# Mutating a minibinder against ribosomal RNA small subunit methyltransferase D

The target was ribosomal RNA small subunit methyltransferase D from a Gammaproteobacteria bacterium: MSNKANKGSFRIISGKYKGRKFEFLPSSDLRPTPDRLRETLFNWLGQVIDRKTCLDLFSGTGSLGLESLSRGAQKVTFVEKNFEHFDKLKGYLKKLGTIEDISIINKDVLAWLDEANDEFDLIFVDPPFYEQLAEKVLLKIKTKSLLAKSGNIYLEVEKDLDLSFLENNWEVIKETNSGKKQYLLLKEK

The starting design was a 67-residue minibinder: MKNIKVEVTVDEDGNVFLWLDDGNLLRVFRSMTPEEFKRAGKTAEEIEREFEELPEEELREYMERRR

This is the structural model for those sequences.
Amino acid sequence: MSNKANKGSFRIISGKYKGRKFEFLPSSDLRPTPDRLRETLFNWLGQVIDRKTCLDLFSGTGSLGLESLSRGAQKVTFVEKNFEHFDKLKGYLKKLGTIEDISIINKDVLAWLDEANDEFDLIFVDPPFYEQLAEKVLLKIKTKSLLAKSGNIYLEVEKDLDLSFLENNWEVIKETNSGKKQYLLLKEK
Amino acid sequence: MKNIKVEVTVDEDGNVFLWLDDGNLLRVFRSMTPEEFKRAGKTAEEIEREFEELPEEELREYMERRR
């Protein structure tokens, strides 16, 4: 098999599009959650996704939002600052199929959050490392009440990030570590 | 020359989706089941052209509506 292209890929794990594979060019700022860990996340959520509303912040390849779509989400909103990643994700969705309540937005996440007034059952937060964005994003989600009652936040951050900023507003339900990342499932206190 | 592009796609199940794209936001603004699409009696390209011919102001209203 060819090993000459430095192409990455991710695969839809379950749902309507189970087994669909998407190729991307890896870069320092485009690192989708590995298939194995994405499977772990969605096992944590069980059947929470079906008919739920999902927000994929810092979407990158969109692997988390696309998995949610496959598993029956009734609304998925993607926010991605990088135009090339945004444009690629548009292509994935147009070829794959979709639902009526889909939005893909090319915008800075904090700027988008300032304008947001929707409510979501599940919010994915996978900010670039070492830019101190996780705390800011979670604060905006809290202050603008973007997380539905009984909703969850999935957070991916660098392993060495001090998580004390979670203590006042967020309960950690599940957590794991792999490589240079820590992965958390949160609910609002 | 409009700032908003219209595109129609059909998925593997025959569902039809009408997309609006202003360069920074892509969203679906309308869908049709396979039965609705068949009943319309038009190709995806014909539907796309009909919506592309709408005034930009009308397309922008669809773009800005909340769901």

The site comprised an exposed target strand, a neighboring helix and the loop between them. The binder's third strand paired with that strand through backbone hydrogen bonds from Asn24, Leu26 and Val28 to target Asn106, Ile104 and Ile102. On the binder's second strand, Trp19 reached the helix and Phe17 lay against the loop.

Every structure and binding outcome here was computed, and nothing was measured. Each step mutated the best design so far, called the incumbent. Residues belong to the binder unless marked as the target's.

## The sheet and its surroundings

In step 1, Leu25→Lys moved predicted binding downward. On the third strand, leucine had packed against target Ile105, whereas lysine only grazed target Ile102, Ser103 and Ile104. Trp19 also lost some packing, so the cost probably lay in reduced hydrophobic contact in this pose.

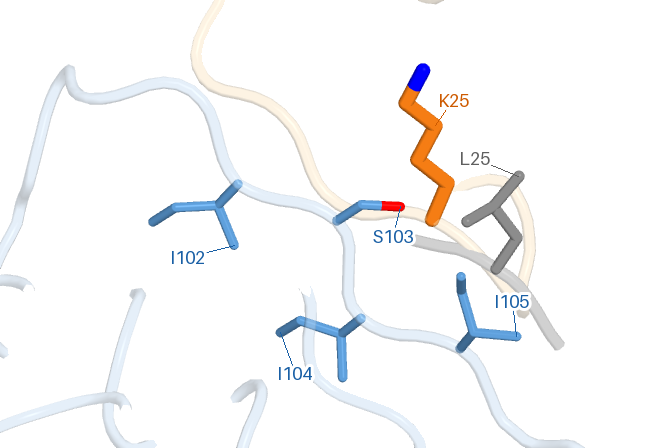
Leu25→Lys beside target Ile102 to Ile105, with the old side chain gray, the new one orange and target residues blue. These views use one predicted model apiece and draw its polar contacts as dashes; only those that persist from model to model count as bonds in the text.

Under Trp19→Pro, in step 2, the modelled interface became far weaker. Tryptophan had rested on target Leu93, Lys94, Thr98 and Ile102, and the variant could not be placed reliably. Proline removes both the large ring and a backbone hydrogen-bond donor, so it may have disturbed the binder's sheet as well.

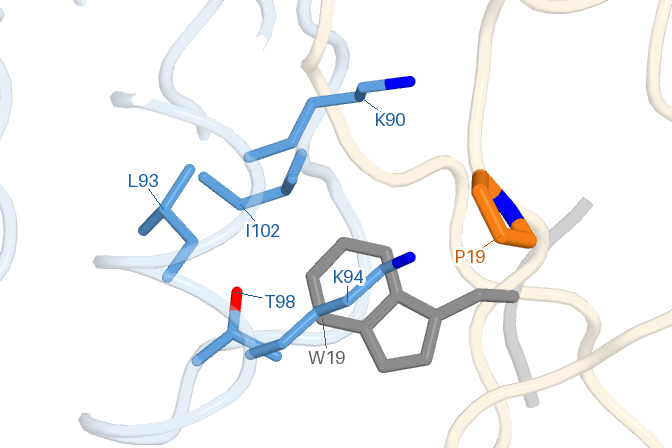
Trp19→Pro laid onto the earlier pose, with target Lys90, Leu93, Lys94, Thr98 and Ile102.

For predicted binding, Glu64→Ser in step 3 was inconsequential. Neither residue, in the binder's third helix, made lasting contact with the target, and glutamate stayed.

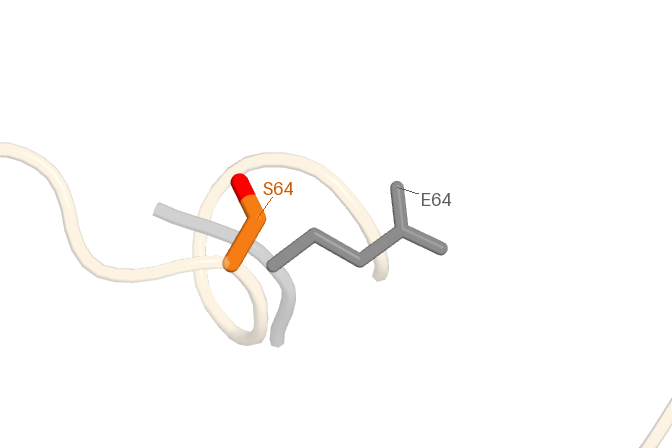
Glu64→Ser, with no target residue near enough to draw.

The Glu12→Asn/Leu25→Phe variant of step 4 was predicted to bind far worse. Glu12, in a loop, had formed a salt bridge with target Arg20, and Leu25 had met target Ile105. No dependable pose emerged, so the lost charge and the added bulk could not be judged separately.

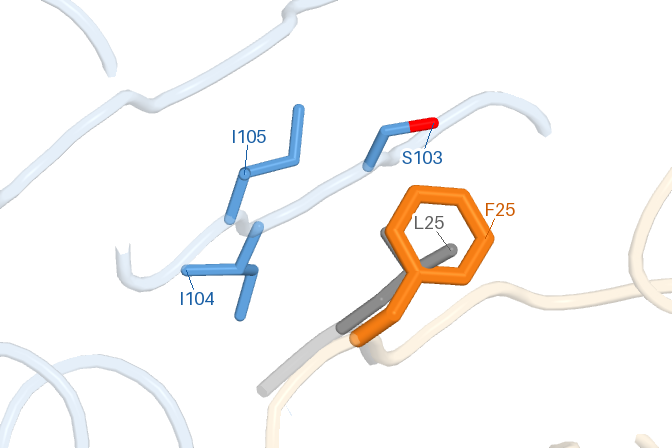
Leu25→Phe beside target Ser103, Ile104 and Ile105.

In step 5, Leu26→Phe/Ser31→Ile moved computed binding upward, and the variant replaced the starting design as incumbent. Phe26 kept the backbone hydrogen bond to target Ile104 and newly reached Phe86 and Leu93 on the target helix, a plausible setting for an aromatic ring. Farther along the third strand, Ile31 gave up serine's hydrogen bond to target Glu100 and found no steady partner, while Arg27 and Phe29 gained contacts with target Asp101. Neither mutation was tested alone.

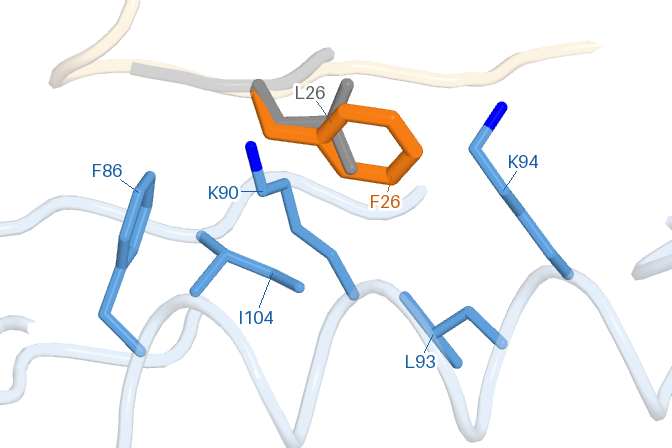
Leu26→Phe among target Phe86, Lys90, Leu93, Lys94 and Ile104.

Under Arg27→Trp, in step 6, the predicted interface became much weaker. Arginine had formed a salt bridge from the third strand to target Asp101, despite the like charge of target Lys75 nearby. The variant had no trustworthy pose, perhaps because a bulky neutral ring suited this charged patch poorly.

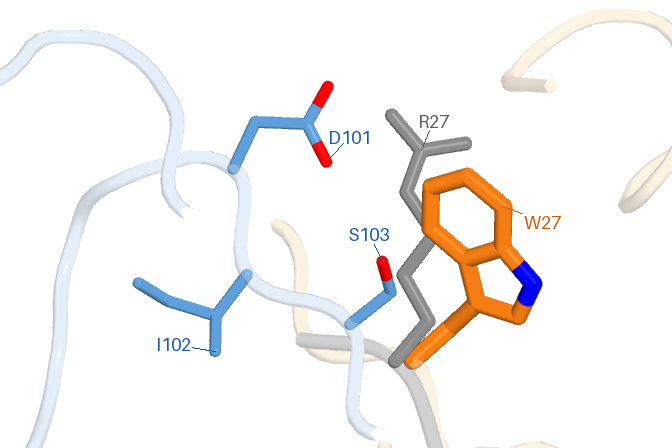
Arg27→Trp beside target Asp101, Ile102 and Ser103.

For modelled binding, Arg67→Asn in step 7 made little difference and was not retained. The terminal arginine had only brushed target Asp101, and asparagine sat just as lightly by target Lys75 and Asp118.

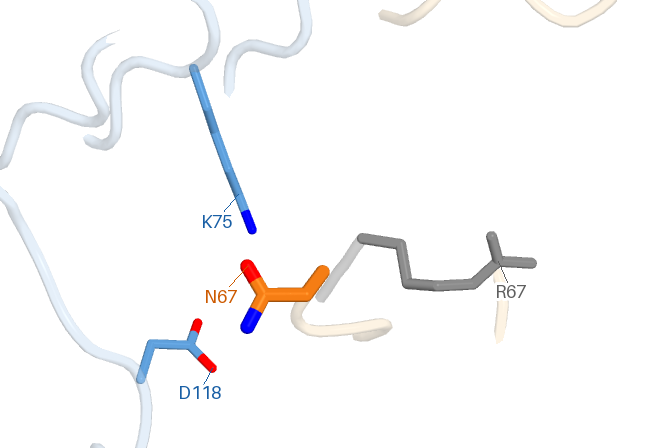
Arg67→Asn near target Lys75 and Asp118.

## The end of the target helix and the paired strands

The Phe17→Lys variant of step 8 was predicted to bind better and became the incumbent. Phenylalanine had lain on target Thr98 and Ile99. Lysine instead hydrogen-bonded to target Thr98 and to the backbone of target Leu93 and Leu96. Carbonyl oxygens at the end of a helix often lack partners, which probably made this a good place for an ammonium group. The pose shifted, bringing Thr9 onto target Lys94 and Asp11 onto target Leu96 and Gly97, while Arg27 and Phe29 left target Asp101.

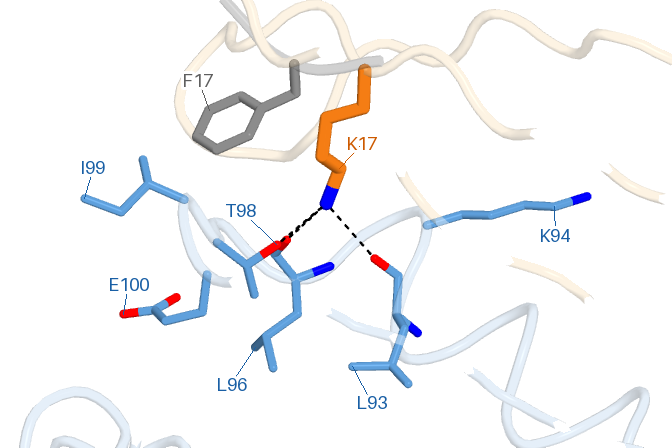
Phe17→Lys with target Leu93, Lys94, Leu96, Thr98, Ile99 and Glu100.

In step 9, Asp11→Leu/Gly23→Thr moved predicted binding sharply downward. From the first strand, Asp11 had packed along target Lys95 to Gly97 and hydrogen-bonded to the backbone of target Thr98. Leucine, whose side chain cannot form that bond, merely skimmed target Ile99. Loop position 23 touched the target only faintly before and after, so the contacts pointed toward position 11 without isolating it.

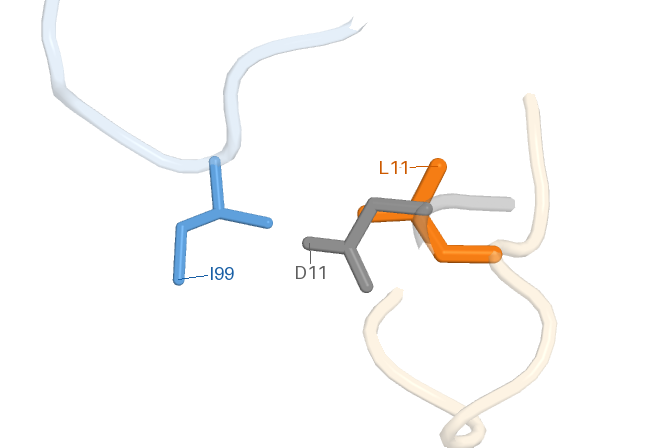
Asp11→Leu near target Ile99, with the old binder laid onto the new pose.

Under Asn24→Gln, in step 10, the computed interface became neither stronger nor weaker, and asparagine stayed. Both loop residues bonded to target Asn106 through the backbone, which presumably left side-chain length unimportant.

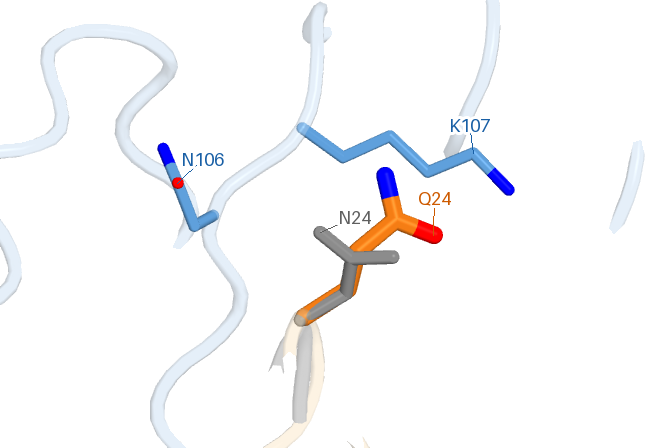
Asn24→Gln beside target Asn106 and Lys107.

For predicted binding, Leu25→Lys in step 11 was beneficial and was carried forward. Unlike in step 1, lysine preserved the packing on target Ile105, as its long aliphatic stem allows. Arg27 also regained its salt bridge to target Asp101, which Arg65 relinquished. The intervening mutations and shifted pose had apparently changed what position 25 could accept.

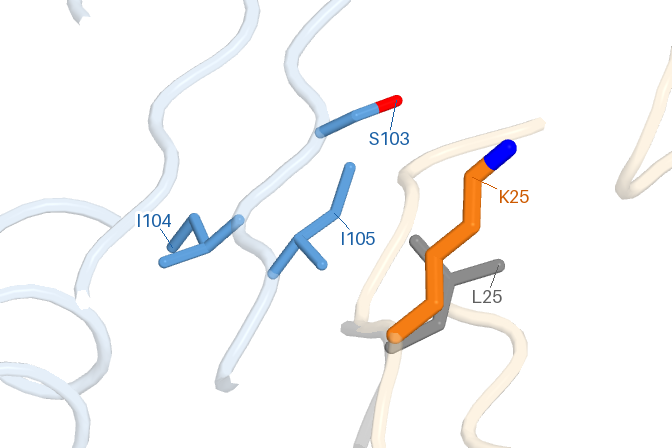
Leu25→Lys beside target Ser103, Ile104 and Ile105.

## The target loop and the binder's tail

The Glu12→Lys variant of step 12 was predicted to bind far worse. By now Glu12 combined a salt bridge to target Arg20 with packing along target Lys95 to Gly97 and hydrogen bonds to that stretch of backbone. Lysine held no steady contact, and neighboring Asp11 lost much of its hold. Reversing the charge near an arginine probably dislodged the binder's loop.

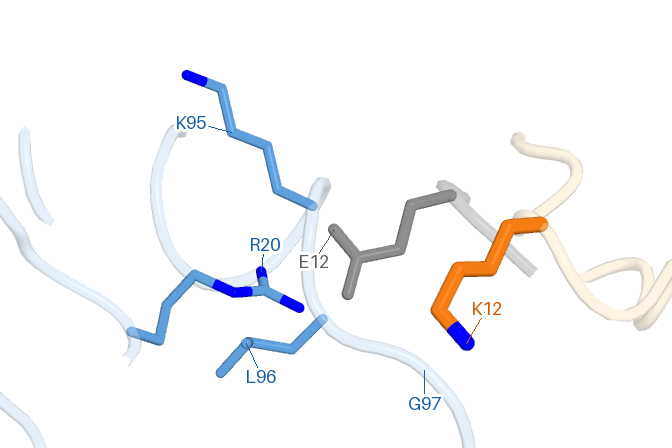
Glu12→Lys with target Arg20, Lys95, Leu96 and Gly97.

In step 13, Asp13→Tyr/Arg66→Leu moved modelled binding downward. Tyrosine packed on target Gly97 as aspartate had, but Asp11 and Glu12 lost contacts. In the tail, the backbone hydrogen bond from Arg66 to target Lys75 gave way to a glancing contact with target Asp118. Either mutation could have been responsible.

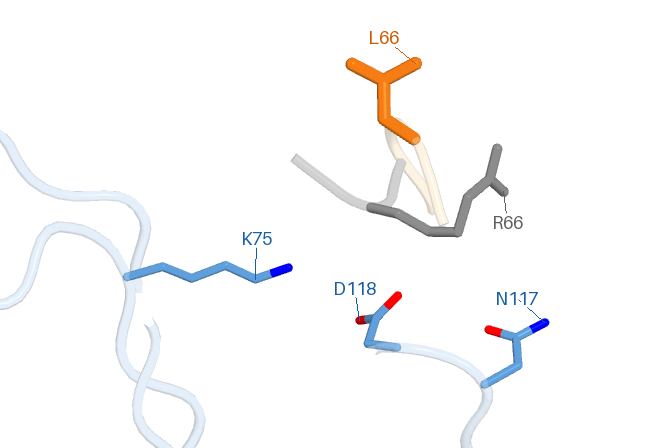
Arg66→Leu near target Lys75, Asn117 and Asp118.

Under Asn15→Asp/Lys17→Phe, in step 14, the predicted interface became far weaker. On the second strand, position 15 lost its faint contact with target Thr98 and Ile99, and Phe17 lay on target Ile99 without lysine's hydrogen bonds. The pose shifted, and Thr9 and Asp11 lost packing. This resembled step 8 in reverse, although Asp15 may have contributed.

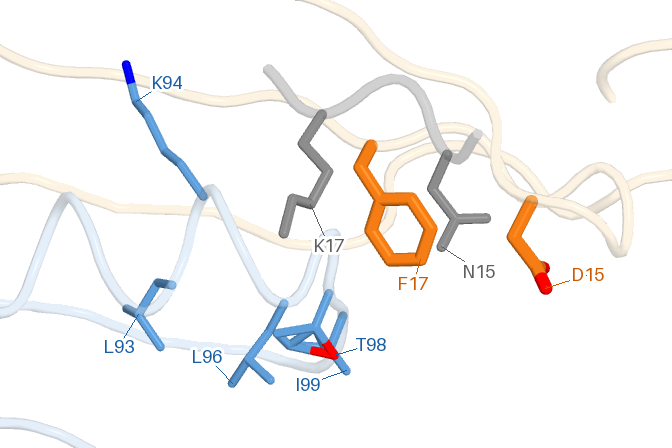
Asn15→Asp/Lys17→Phe with target Leu93, Lys94, Leu96, Thr98 and Ile99.

For computed binding, Glu7→Asp/Glu12→Lys in step 15 was very harmful. On the first strand, the shorter Asp7 kept the salt bridge to target Lys94, but Lys12 put a positive charge beside target Arg20, where glutamate had formed a salt bridge. Given step 12, that reversal alone could have accounted for the loss.

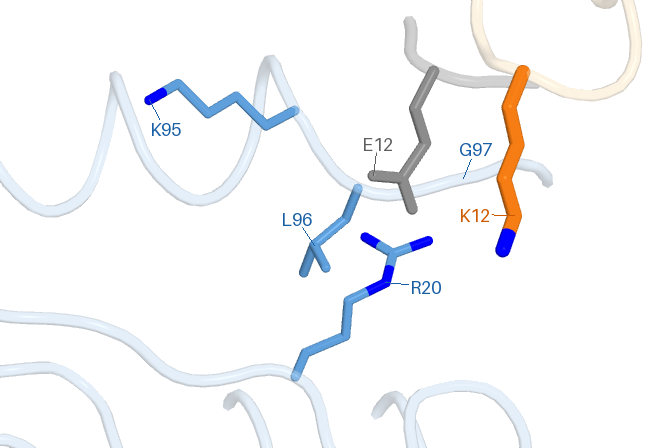
Glu12→Lys beside target Arg20 and target Lys95 to Gly97.

The Trp19→Asp variant of step 16 was predicted to bind worse. Tryptophan had still covered target Leu93, whereas aspartate scarcely reached target Lys94, and Thr9 and Asp11 lost packing. Together with step 2, this suggested that the position called for a large hydrophobic side chain.

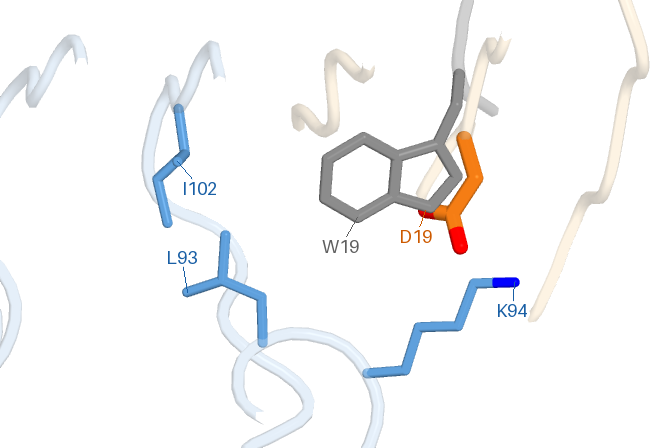
Trp19→Asp near target Leu93, Lys94 and Ile102.

In step 17, Asp11→Asn moved predicted binding downward. Asparagine still packed on target Leu96 and Gly97, but no longer on target Lys95, and it hydrogen-bonded to the backbone of target Leu96 instead of target Thr98. Because the two side chains are similar in size, the carboxylate itself seemed to matter.

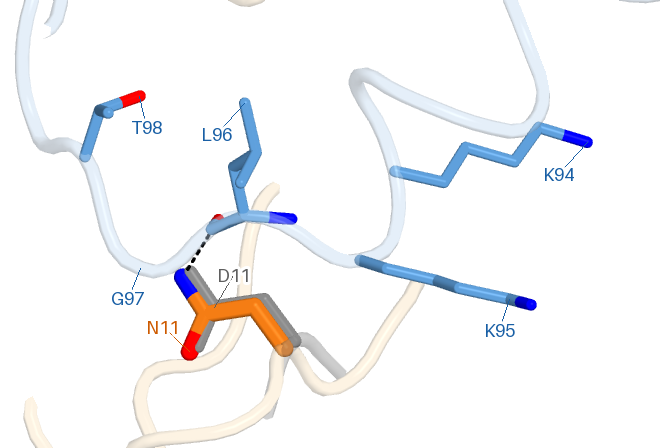
Asp11→Asn along target Lys94 to Thr98.

Under Arg67→Leu, in step 18, the modelled interface was about as strong as before, and the incumbent stood. Leucine packed on target Asp101, which arginine had hardly touched, but Arg66 lost its hydrogen bond to target Lys75. As in step 7, the terminal side chain appeared to count for little.

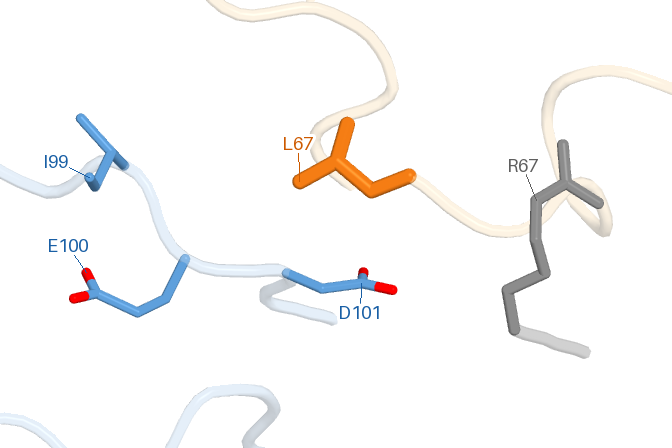
Arg67→Leu near target Ile99, Glu100 and Asp101, with the old binder laid onto the new pose.

## The whole interface

The best design carried Phe17→Lys/Leu25→Lys/Leu26→Phe/Ser31→Ile. Its interface was modelled with confidence, and it was predicted to bind far better than the starting design.

Its sequence was: MKNIKVEVTVDEDGNVKLWLDDGNKFRVFRIMTPEEFKRAGKTAEEIEREFEELPEEELREYMERRR

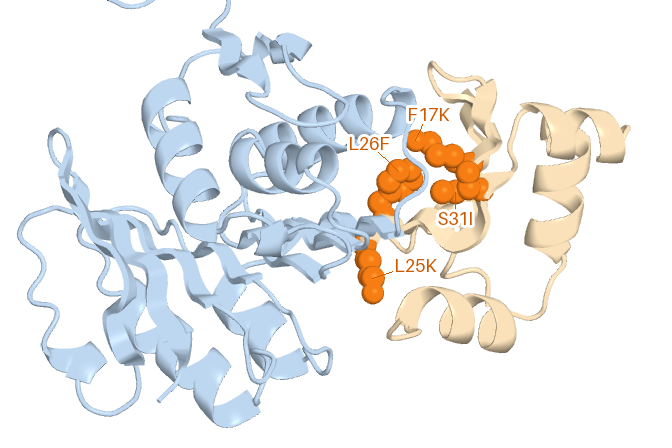
The final complex, with the target pale blue, the binder pale orange and side chains that differ from the start as orange spheres.

The predictions favored a binder that paired with the target strand through the backbone at positions 24, 26 and 28. Along that strand, they favored a side chain at 25 able to lie on target Ile105, and arginine at 27 near target Asp101. Lysine at 25 helped only in the later background. Phe26, against the target helix, and Ile31, which ended up on target Ile99, were supported only as a pair.

Where the target helix ran into its loop, the predictions favored polar side chains matched to exposed backbone: lysine donating hydrogen bonds at 17, aspartate accepting one at 11, and glutamate at 12, which also paired with target Arg20. Beside them, they favored tryptophan at 19 over target Leu93. They were indifferent to the mutations tried at 24, 64 and 67, and they disfavored a positive charge at 12, loss of the carboxylate at 11, proline or aspartate at 19, and a bulky aromatic ring at 17 or 27.